The target is a nuclear transport factor 2 family protein from Phenylobacterium.

Target sequence: MRRFILGAALALGCAMPAVAADAEDAAIVAQIERFFGAMRAQDTATLKAILVDDAALTAQRVRPEGVQLRRYVGREWADSVGGQPGLDERVWDPLVMRRGPMAVVWAPYEFRLNGKTTHCGIDVFDMVKIEGAWRIAHLMWTQEPDGCAELKAPPKKR

Starting nanobody, numbered sequentially along the chain: DVQLVESGGGLVQPGGSLRLSCAASGRTSSIFVNGWFRQAPGKAREFVVAIERSVDPIDAVSLEGRFTISRDNAKNTVYLQINSLRPEDTAVYYCASSRYVIYDYSNPESGMQYWGQGTLVTVSS

The two are predicted to dock like this:
Amino acid sequence: MRRFILGAALALGCAMPAVAADAEDAAIVAQIERFFGAMRAQDTATLKAILVDDAALTAQRVRPEGVQLRRYVGREWADSVGGQPGLDERVWDPLVMRRGPMAVVWAPYEFRLNGKTTHCGIDVFDMVKIEGAWRIAHLMWTQEPDGCAELKAPPKKR
Amino acid sequence: DVQLVESGGGLVQPGGSLRLSCAASGRTSSIFVNGWFRQAPGKAREFVVAIERSVDPIDAVSLEGRFTISRDNAKNTVYLQINSLRPEDTAVYYCASSRYVIYDYSNPESGMQYWGQGTLVTVSS
Repeated sequence: MRRFILGAALALGCAMPAVAADAEDAAIVAQIERFFGAMRAQDTATLKAILVDDAALTAQRVRPEGVQLRRYVGREWADSVGGQPGLDERVWDPLVMRRGPMAVVWAPYEFRLNGKTTHCGIDVFDMVKIEGAWRIAHLMWTQEPDGCAELKAPPKKR
Repeated sequence: DVQLVESGGGLVQPGGSLRLSCAASGRTSSIFVNGWFRQAPGKAREFVVAIERSVDPIDAVSLEGRFTISRDNAKNTVYLQINSLRPEDTAVYYCASSRYVIYDYSNPESGMQYWGQGTLVTVSS
């Protein structure tokens, strides 16, 4: 009996009614995961392909003395990040808000440098669909060295 | 392949000022972060201030308002202006740099790739 043929047909049949409604959101999340994979792999070309040519990036560094802003030119940031080993950023529970060729993604994240967690925070992706591909127009995030426990805690239900 | 050379250290009276310089040579176009550190006699080396490549023109975060970092990209030189010097500011001052925009911001020393030899600042007591 060829077992995986039946499993593949069942999975496709169960998913088809919902796939159209979720397909764009899944594509958006997949591009964000591809961006993080490119950071882990030191793949500058993929980072730049996902960023629009004039993408801007904004960090909000949370310090005891207040919030410090840092703004980067996307392609210069990508050159630095793409040349850097040991980067590992991961998100969970991304919230996608989409209308036509625009999406905003809100996601908690954890950042590890050389296997050590340095901070957590919130990533906010401003996404645009250009020539059939979702790309990052702006990325804003908080850098919260003390925020990991709270951000990783399960949300309270009411 | 970045080399850093500090200068401008010396003996100074309390309340005086010094400007330290850090001249960079080699593959300087790859530098994304410049920092200043200091090591007082018998103490661990400590972070003073850093400047990052960004679109924001105001890069200096001075400790207690007495220390200001600035950069002259045309000269590949970073400065540390130290005002209102105190005897406890006596230390060897090191400049450092990195090509990496990402580092452990709670431990900036761990992210630095290139270091100068240091310049001694002595504040008379």

Every structure and outcome here is a computer prediction, with nothing measured in a laboratory.

Round 1. With the starting nanobody as the template, what does R53V+V55Q do in CDR2?

Prediction: The pair is expected to reduce affinity sharply, and no reliable pose emerges. Binder Val55 had packed against target Arg71 and shared a backbone hydrogen bond with it, while binder Arg53 only grazed the target. Disturbing that backbone pairing is a plausible cause, but the two swaps cannot be judged separately.

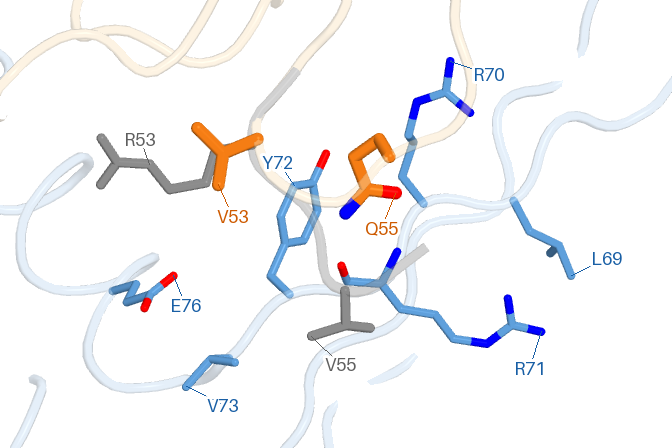
V55Q and R53V are laid onto the earlier pose beside target Leu69 to Val73 and Glu76, with old side chains gray, new ones orange and target residues blue. The close-ups each come from a single predicted structure, whose polar contacts are dashed; the text counts only contacts that most of the models share.

Round 2. How does D104T, in CDR3, fare?

Prediction: It scores far below the template, and the binder can no longer be placed with confidence. Binder Asp104 had formed a salt bridge with target Lys116 and rested on target Thr118. Threonine is uncharged and branches close to the backbone, so either the lost charge or an altered loop shape could be responsible.

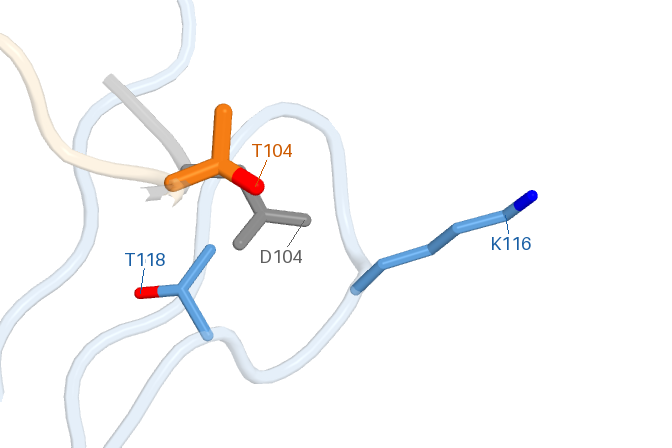
D104T is shown with target Lys116 and Thr118.

Round 3. What follows from S54G+Y105F, which takes a hydroxyl from each of two loops?

Prediction: Predicted affinity falls. Binder Gly54 lacks the serine's packing on target Tyr72. Binder Phe105 still lies against target Arg61 and Gln143 and adds Arg70, but cannot make the tyrosine's hydrogen bond to Arg61. The pose shifts, costing binder Glu52 its salt bridge to target Arg61 and binder Val55 its hold on target Arg71. These losses may outweigh the new packing.

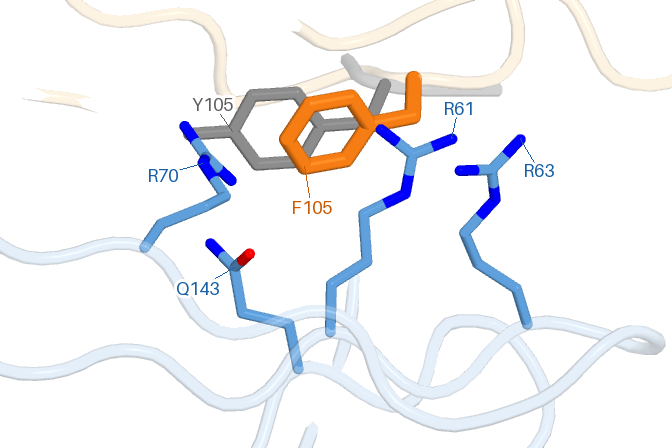
Y105F is shown with target Arg61, Arg63, Arg70 and Gln143.

Round 4. What about R53G+Y100F+V101W+I102L, mostly in CDR3?

Prediction: The set is predicted to be neutral, and the template stays. Binder Trp101 keeps the valine's contacts with target Tyr72 and Trp77 and reaches farther, to Val81, Phe111 and Trp141. Binder Leu102, however, gives up the isoleucine's packing on target Leu87 and Phe111, and the shifted pose loses two hydrogen bonds to target Arg71. Binder Phe100 packs as the tyrosine did, and position 53 remains marginal. Gains and losses appear to cancel.

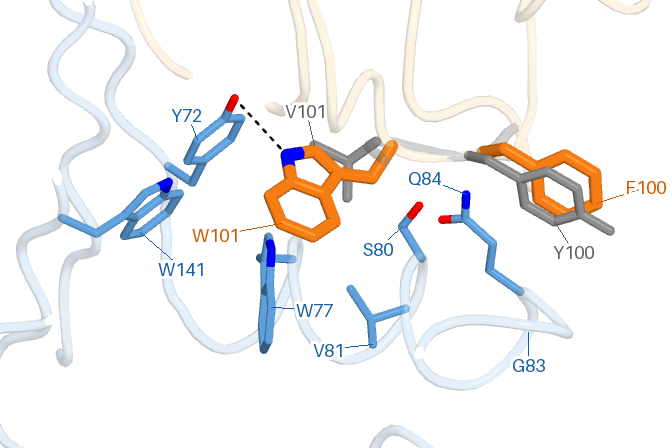
V101W and Y100F appear among target residues including Tyr72, Trp77, Gln84 and Trp141.

Round 5. How does F32N+D56F+Y100F+D104A, spanning all three CDRs, compare?

Prediction: It is predicted to be strongly deleterious, with no dependable pose. In the template, binder Phe32 lies on target Tyr72, Glu76 and Ser80, and binder Tyr100 on target Gln84 and Pro85. Binder Asp56 and Asp104 pair with target Arg71 and Lys116, respectively. Removing a packed ring at 32 and two salt bridges is probably too much at once, though no single swap can be blamed.

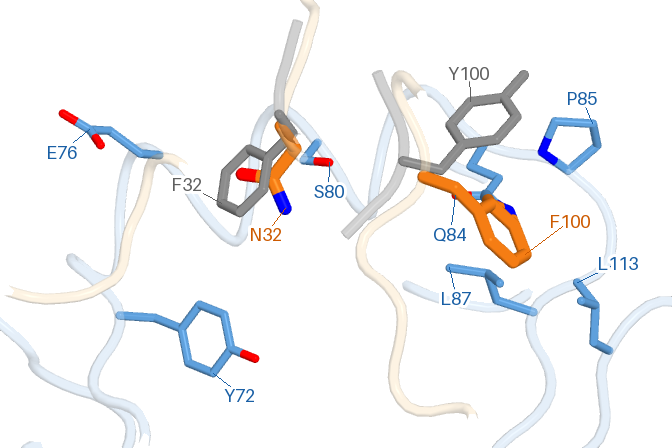
Y100F and F32N are drawn near target Tyr72, Glu76, Ser80, Gln84 and Pro85.

Round 6. What happens when CDR2 receives S54G+V55N+D56P+I58L?

Prediction: Predicted affinity rises, and this design becomes the template. In a shifted pose, the loop gathers around target Arg70: binder Asn55 and the previously idle position 58, now leucine, pack on it, and the backbone of Pro56 hydrogen-bonds to it. Asn55 also bonds to the backbone of target Arg71, and Leu58 meets target Arg61.

This seems to outweigh losing binder Asp56's salt bridge to target Arg71 and binder Ser54's packing on target Tyr72. Flexible glycine and rigid proline may help reshape the loop, but the credit belongs to the four swaps together.

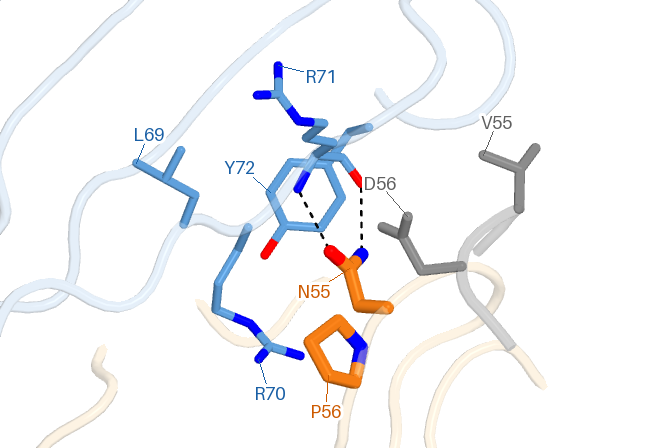
V55N and D56P are shown beside target Leu69 to Tyr72, with the old binder laid onto the new pose.

Round 7. What do two shorter side chains, E52D+Y105S, bring?

Prediction: The variant scores well below the template, a large drop. Binder Asp52 keeps the glutamate's salt bridge to target Arg70 and hydrogen bond to target Tyr72. Binder Ser105 makes no lasting contact, whereas the tyrosine had packed on target Ala59, Arg61, Arg70 and Gln143 and hydrogen-bonded to Tyr72. The missing ring is the likelier cause, although neither swap is tested alone.

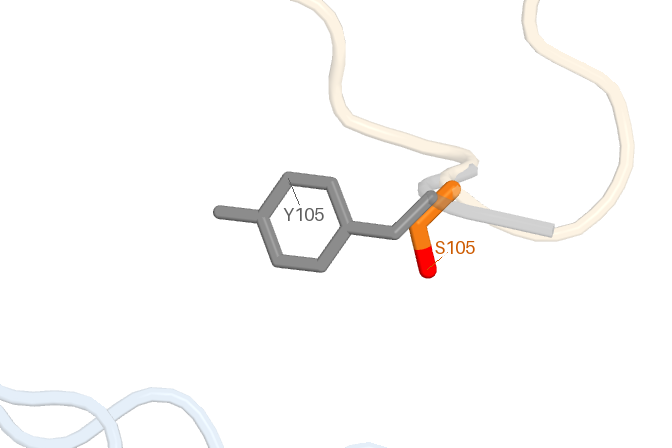
Y105S is shown with the old binder laid onto the new pose and no target residue close enough to draw.

Round 8. How does the design respond to P108I, farther along CDR3?

Prediction: The swap is expected to enhance affinity and joins the template. Neither residue touches the target steadily. Elsewhere, binder Tyr103 gains a hydrogen bond to target Trp77, while some contacts with target Arg61 and Gln68 disappear. The contacts do not clearly explain the gain; removing proline's backbone constraint may let CDR3 settle differently.

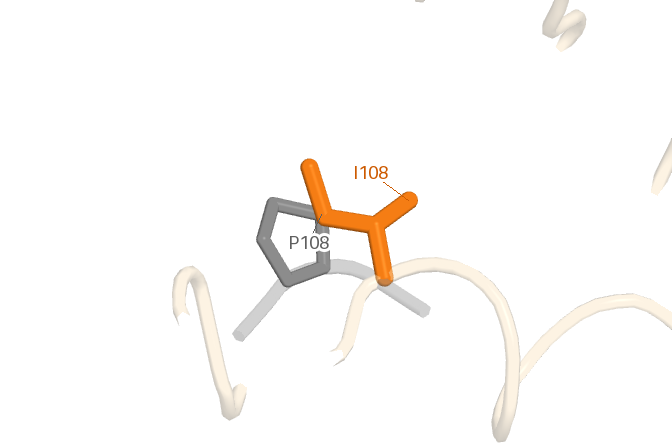
P108I is shown with no target residue within drawing range.

Round 9. What is the effect of E52N+Y103L?

Prediction: Predicted affinity falls steeply, and no trustworthy pose remains. Asparagine lacks the charge with which binder Glu52 pairs with target Arg70. Binder Tyr103 had packed on target Leu87 and Phe111 and hydrogen-bonded to Trp77, a bond that leucine's side chain cannot make. Either loss, or both, could account for the drop.

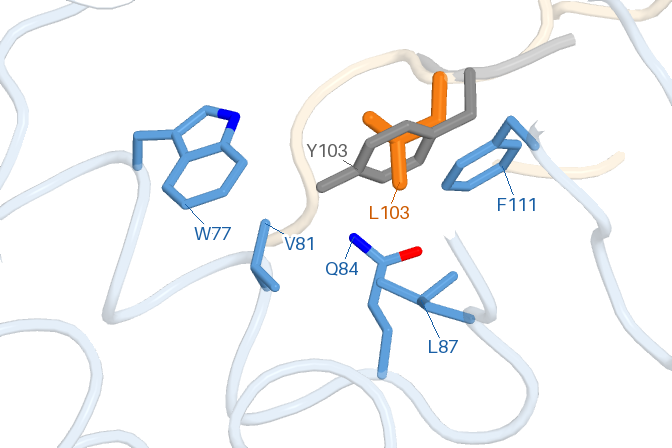
Y103L is shown with target Trp77, Val81, Gln84, Leu87 and Phe111.

Round 10. What comes of placing two glycines in CDR3 with Y100G+S110G?

Prediction: The pair is predicted to be beneficial and is carried forward. Binder Tyr100 had packed on target Gly83 and Gln84 and bonded to the Gly83 backbone; Gly100 only brushes the surface, and position 110 has no steady contact either way. Meanwhile binder Arg99 settles on target Gly83, and binder Tyr103 gains packing on target Gln84 and a backbone hydrogen bond to Gln143. Added flexibility may let these neighbors sit better.

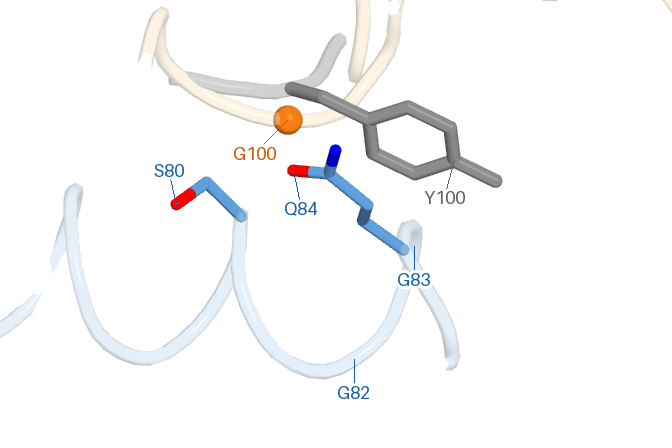
Y100G is shown with target Ser80, Gly82, Gly83 and Gln84.

Round 11. Where does N55D, adding a negative charge to CDR2, land?

Prediction: It scores below the template. Binder Asn55 had packed on target Arg70 and bonded to the Arg71 backbone, but Asp55 only skims target Arg71 and Tyr72. Binder Val101 also leaves target Trp77. Asparagine's amide can donate a hydrogen bond and aspartate's carboxylate cannot, which may matter more here than attraction to nearby arginines.

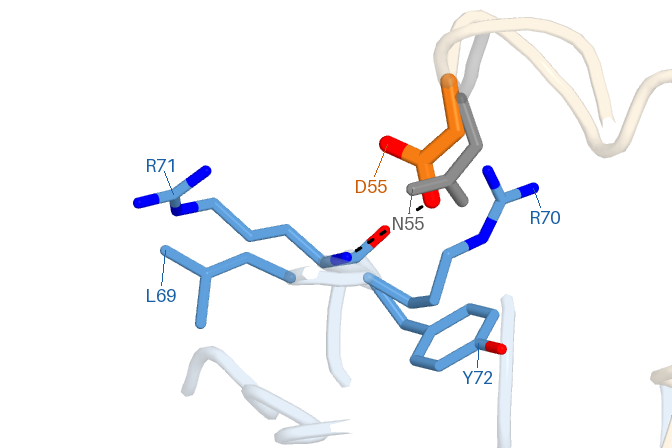
N55D is shown with target Leu69, Arg70, Arg71 and Tyr72.

Round 12. How does R53Y+N55E+V101R+Q113L turn out?

Prediction: The combination is expected to reduce affinity greatly. There are new contacts: binder Tyr53 packs on target Glu76, binder Glu55 forms salt bridges with target Arg61 and Arg70, and binder Leu113 lies on target Gln84 and Pro85. But the old hydrogen bonds from positions 55 and 113 to the target backbone are gone.

Binder Arg101 also drops the valine's contact with target Trp77 and puts a positive charge near target Arg70, while binder Phe32 and Glu52 lose target Tyr72. Charge repulsion is one plausible contributor among several.

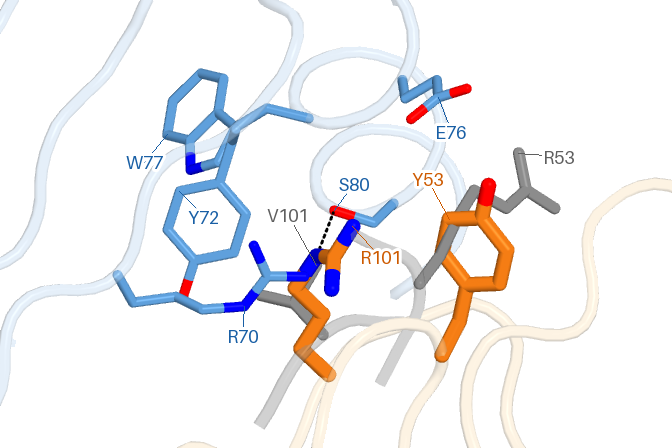
V101R and R53Y are shown with target Arg70, Tyr72, Glu76, Trp77 and Ser80.

Round 13. What does E52F, exchanging an acid for an aromatic ring, do?

Prediction: Predicted affinity falls by a wide margin. Binder Glu52 had held target Arg70 by a salt bridge and target Tyr72 by packing and a hydrogen bond, while Phe52 hardly reaches Arg70. Binder Leu58, Arg99 and Val101 lose packing too. This single swap suggests that the carboxylate anchors the interface.

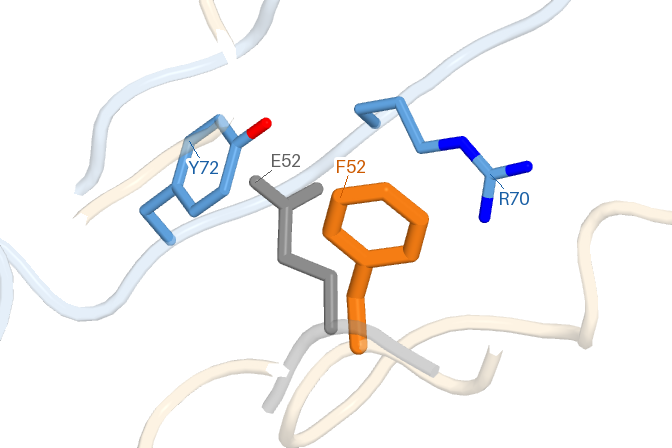
E52F is shown with target Arg70 and Tyr72.

Round 14. How does L58P+G100V compare with the template?

Prediction: It scores far below. Binder Pro58 only grazes target Arg70, where leucine had packed. Binder Val100 gains contact with target Gln84, but binder Tyr103 loses its own, along with a backbone hydrogen bond to target His119. Proline may be too short or stiff, and valine may crowd its neighbors; their shares are unknown.

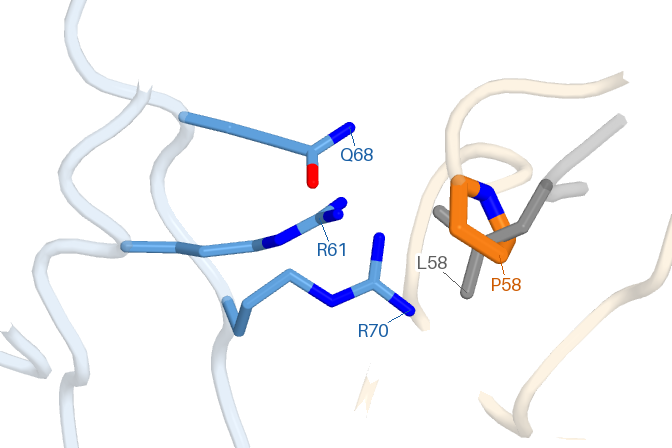
L58P is shown with target Arg61, Gln68 and Arg70.

Round 15. What results from D104L?

Prediction: The swap is predicted to be strongly deleterious. Binder Leu104 rests on target Thr118 as the aspartate did, yet binder Val101 and Tyr103 lose contacts with target Trp77, and Tyr103 loses its backbone bond to target Gln143. This template shows no salt bridge to target Lys116, so the aspartate may instead support the loop's shape, which would also fit the threonine and alanine variants.

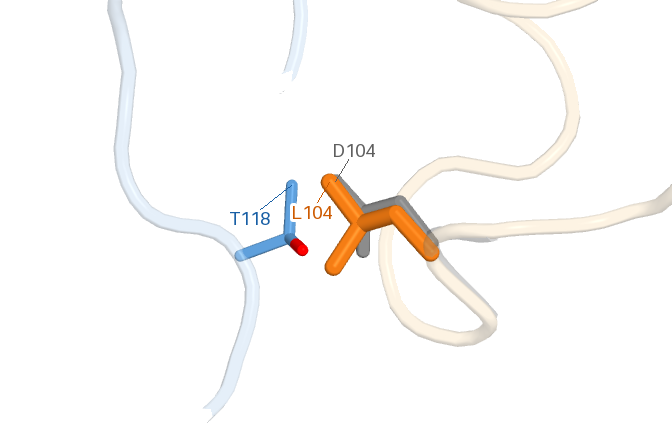
D104L is shown with target Thr118.

Round 16. What if N55V restores the starting residue?

Prediction: A large fall in affinity is predicted. Binder Val55 packs on target Arg70 and Tyr72 but lacks the asparagine's hydrogen bond to the Arg71 backbone. Binder Leu58 comes away from target Arg70 as binder Tyr105 moves onto it. As aspartate also suggested, the remodelled loop seems to depend on asparagine's amide.

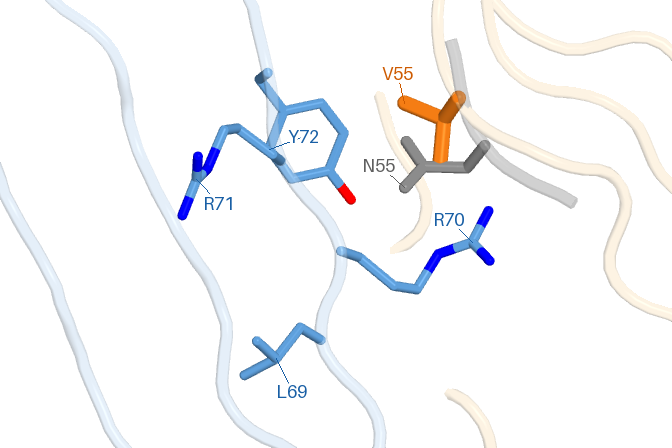
N55V is shown with target Leu69, Arg70, Arg71 and Tyr72.

The best design is the template from round 10, carrying S54G+V55N+D56P+I58L+Y100G+P108I+S110G. It scores far above the starting nanobody, and its interface is predicted with confidence.

Final sequence: DVQLVESGGGLVQPGGSLRLSCAASGRTSSIFVNGWFRQAPGKAREFVVAIERGNPPLDAVSLEGRFTISRDNAKNTVYLQINSLRPEDTAVYYCASSRGVIYDYSNIEGGMQYWGQGTLVTVSS

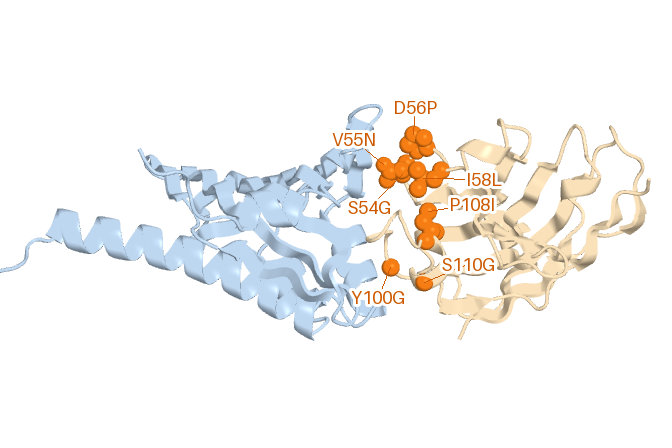
The whole final complex shows the target in pale blue, the binder in pale orange and the side chains that differ from the start as orange spheres.

The predictions favor a binder that holds two neighboring patches. At target Arg70, Arg71 and Tyr72, they favor an acid at binder position 52, an asparagine at 55 to bond with the target backbone, and a leucine at 58 to pack on Arg70, in a loop containing Gly54 and Pro56. Binder Phe32 adds a ring against target Tyr72, Glu76 and Ser80.

Around target Trp77, Leu87 and Phe111, they favor a hydrophobic side chain at binder position 101 and a tyrosine at 103 that both packs and hydrogen-bonds. Beside these, binder Asp104 is preferred at target Thr118, and binder Tyr105 against target Arg61 and Gln143. Isoleucine at binder position 108 and the glycine pair at 100 and 110 seem to help indirectly.

Single swaps argue against phenylalanine at binder position 52, aspartate or valine at 55 in the remodelled loop, and threonine or leucine at 104. Combined swaps warn, less certainly, against a positive charge at 101, proline at 58, and removing the rings at 32, 103 or 105.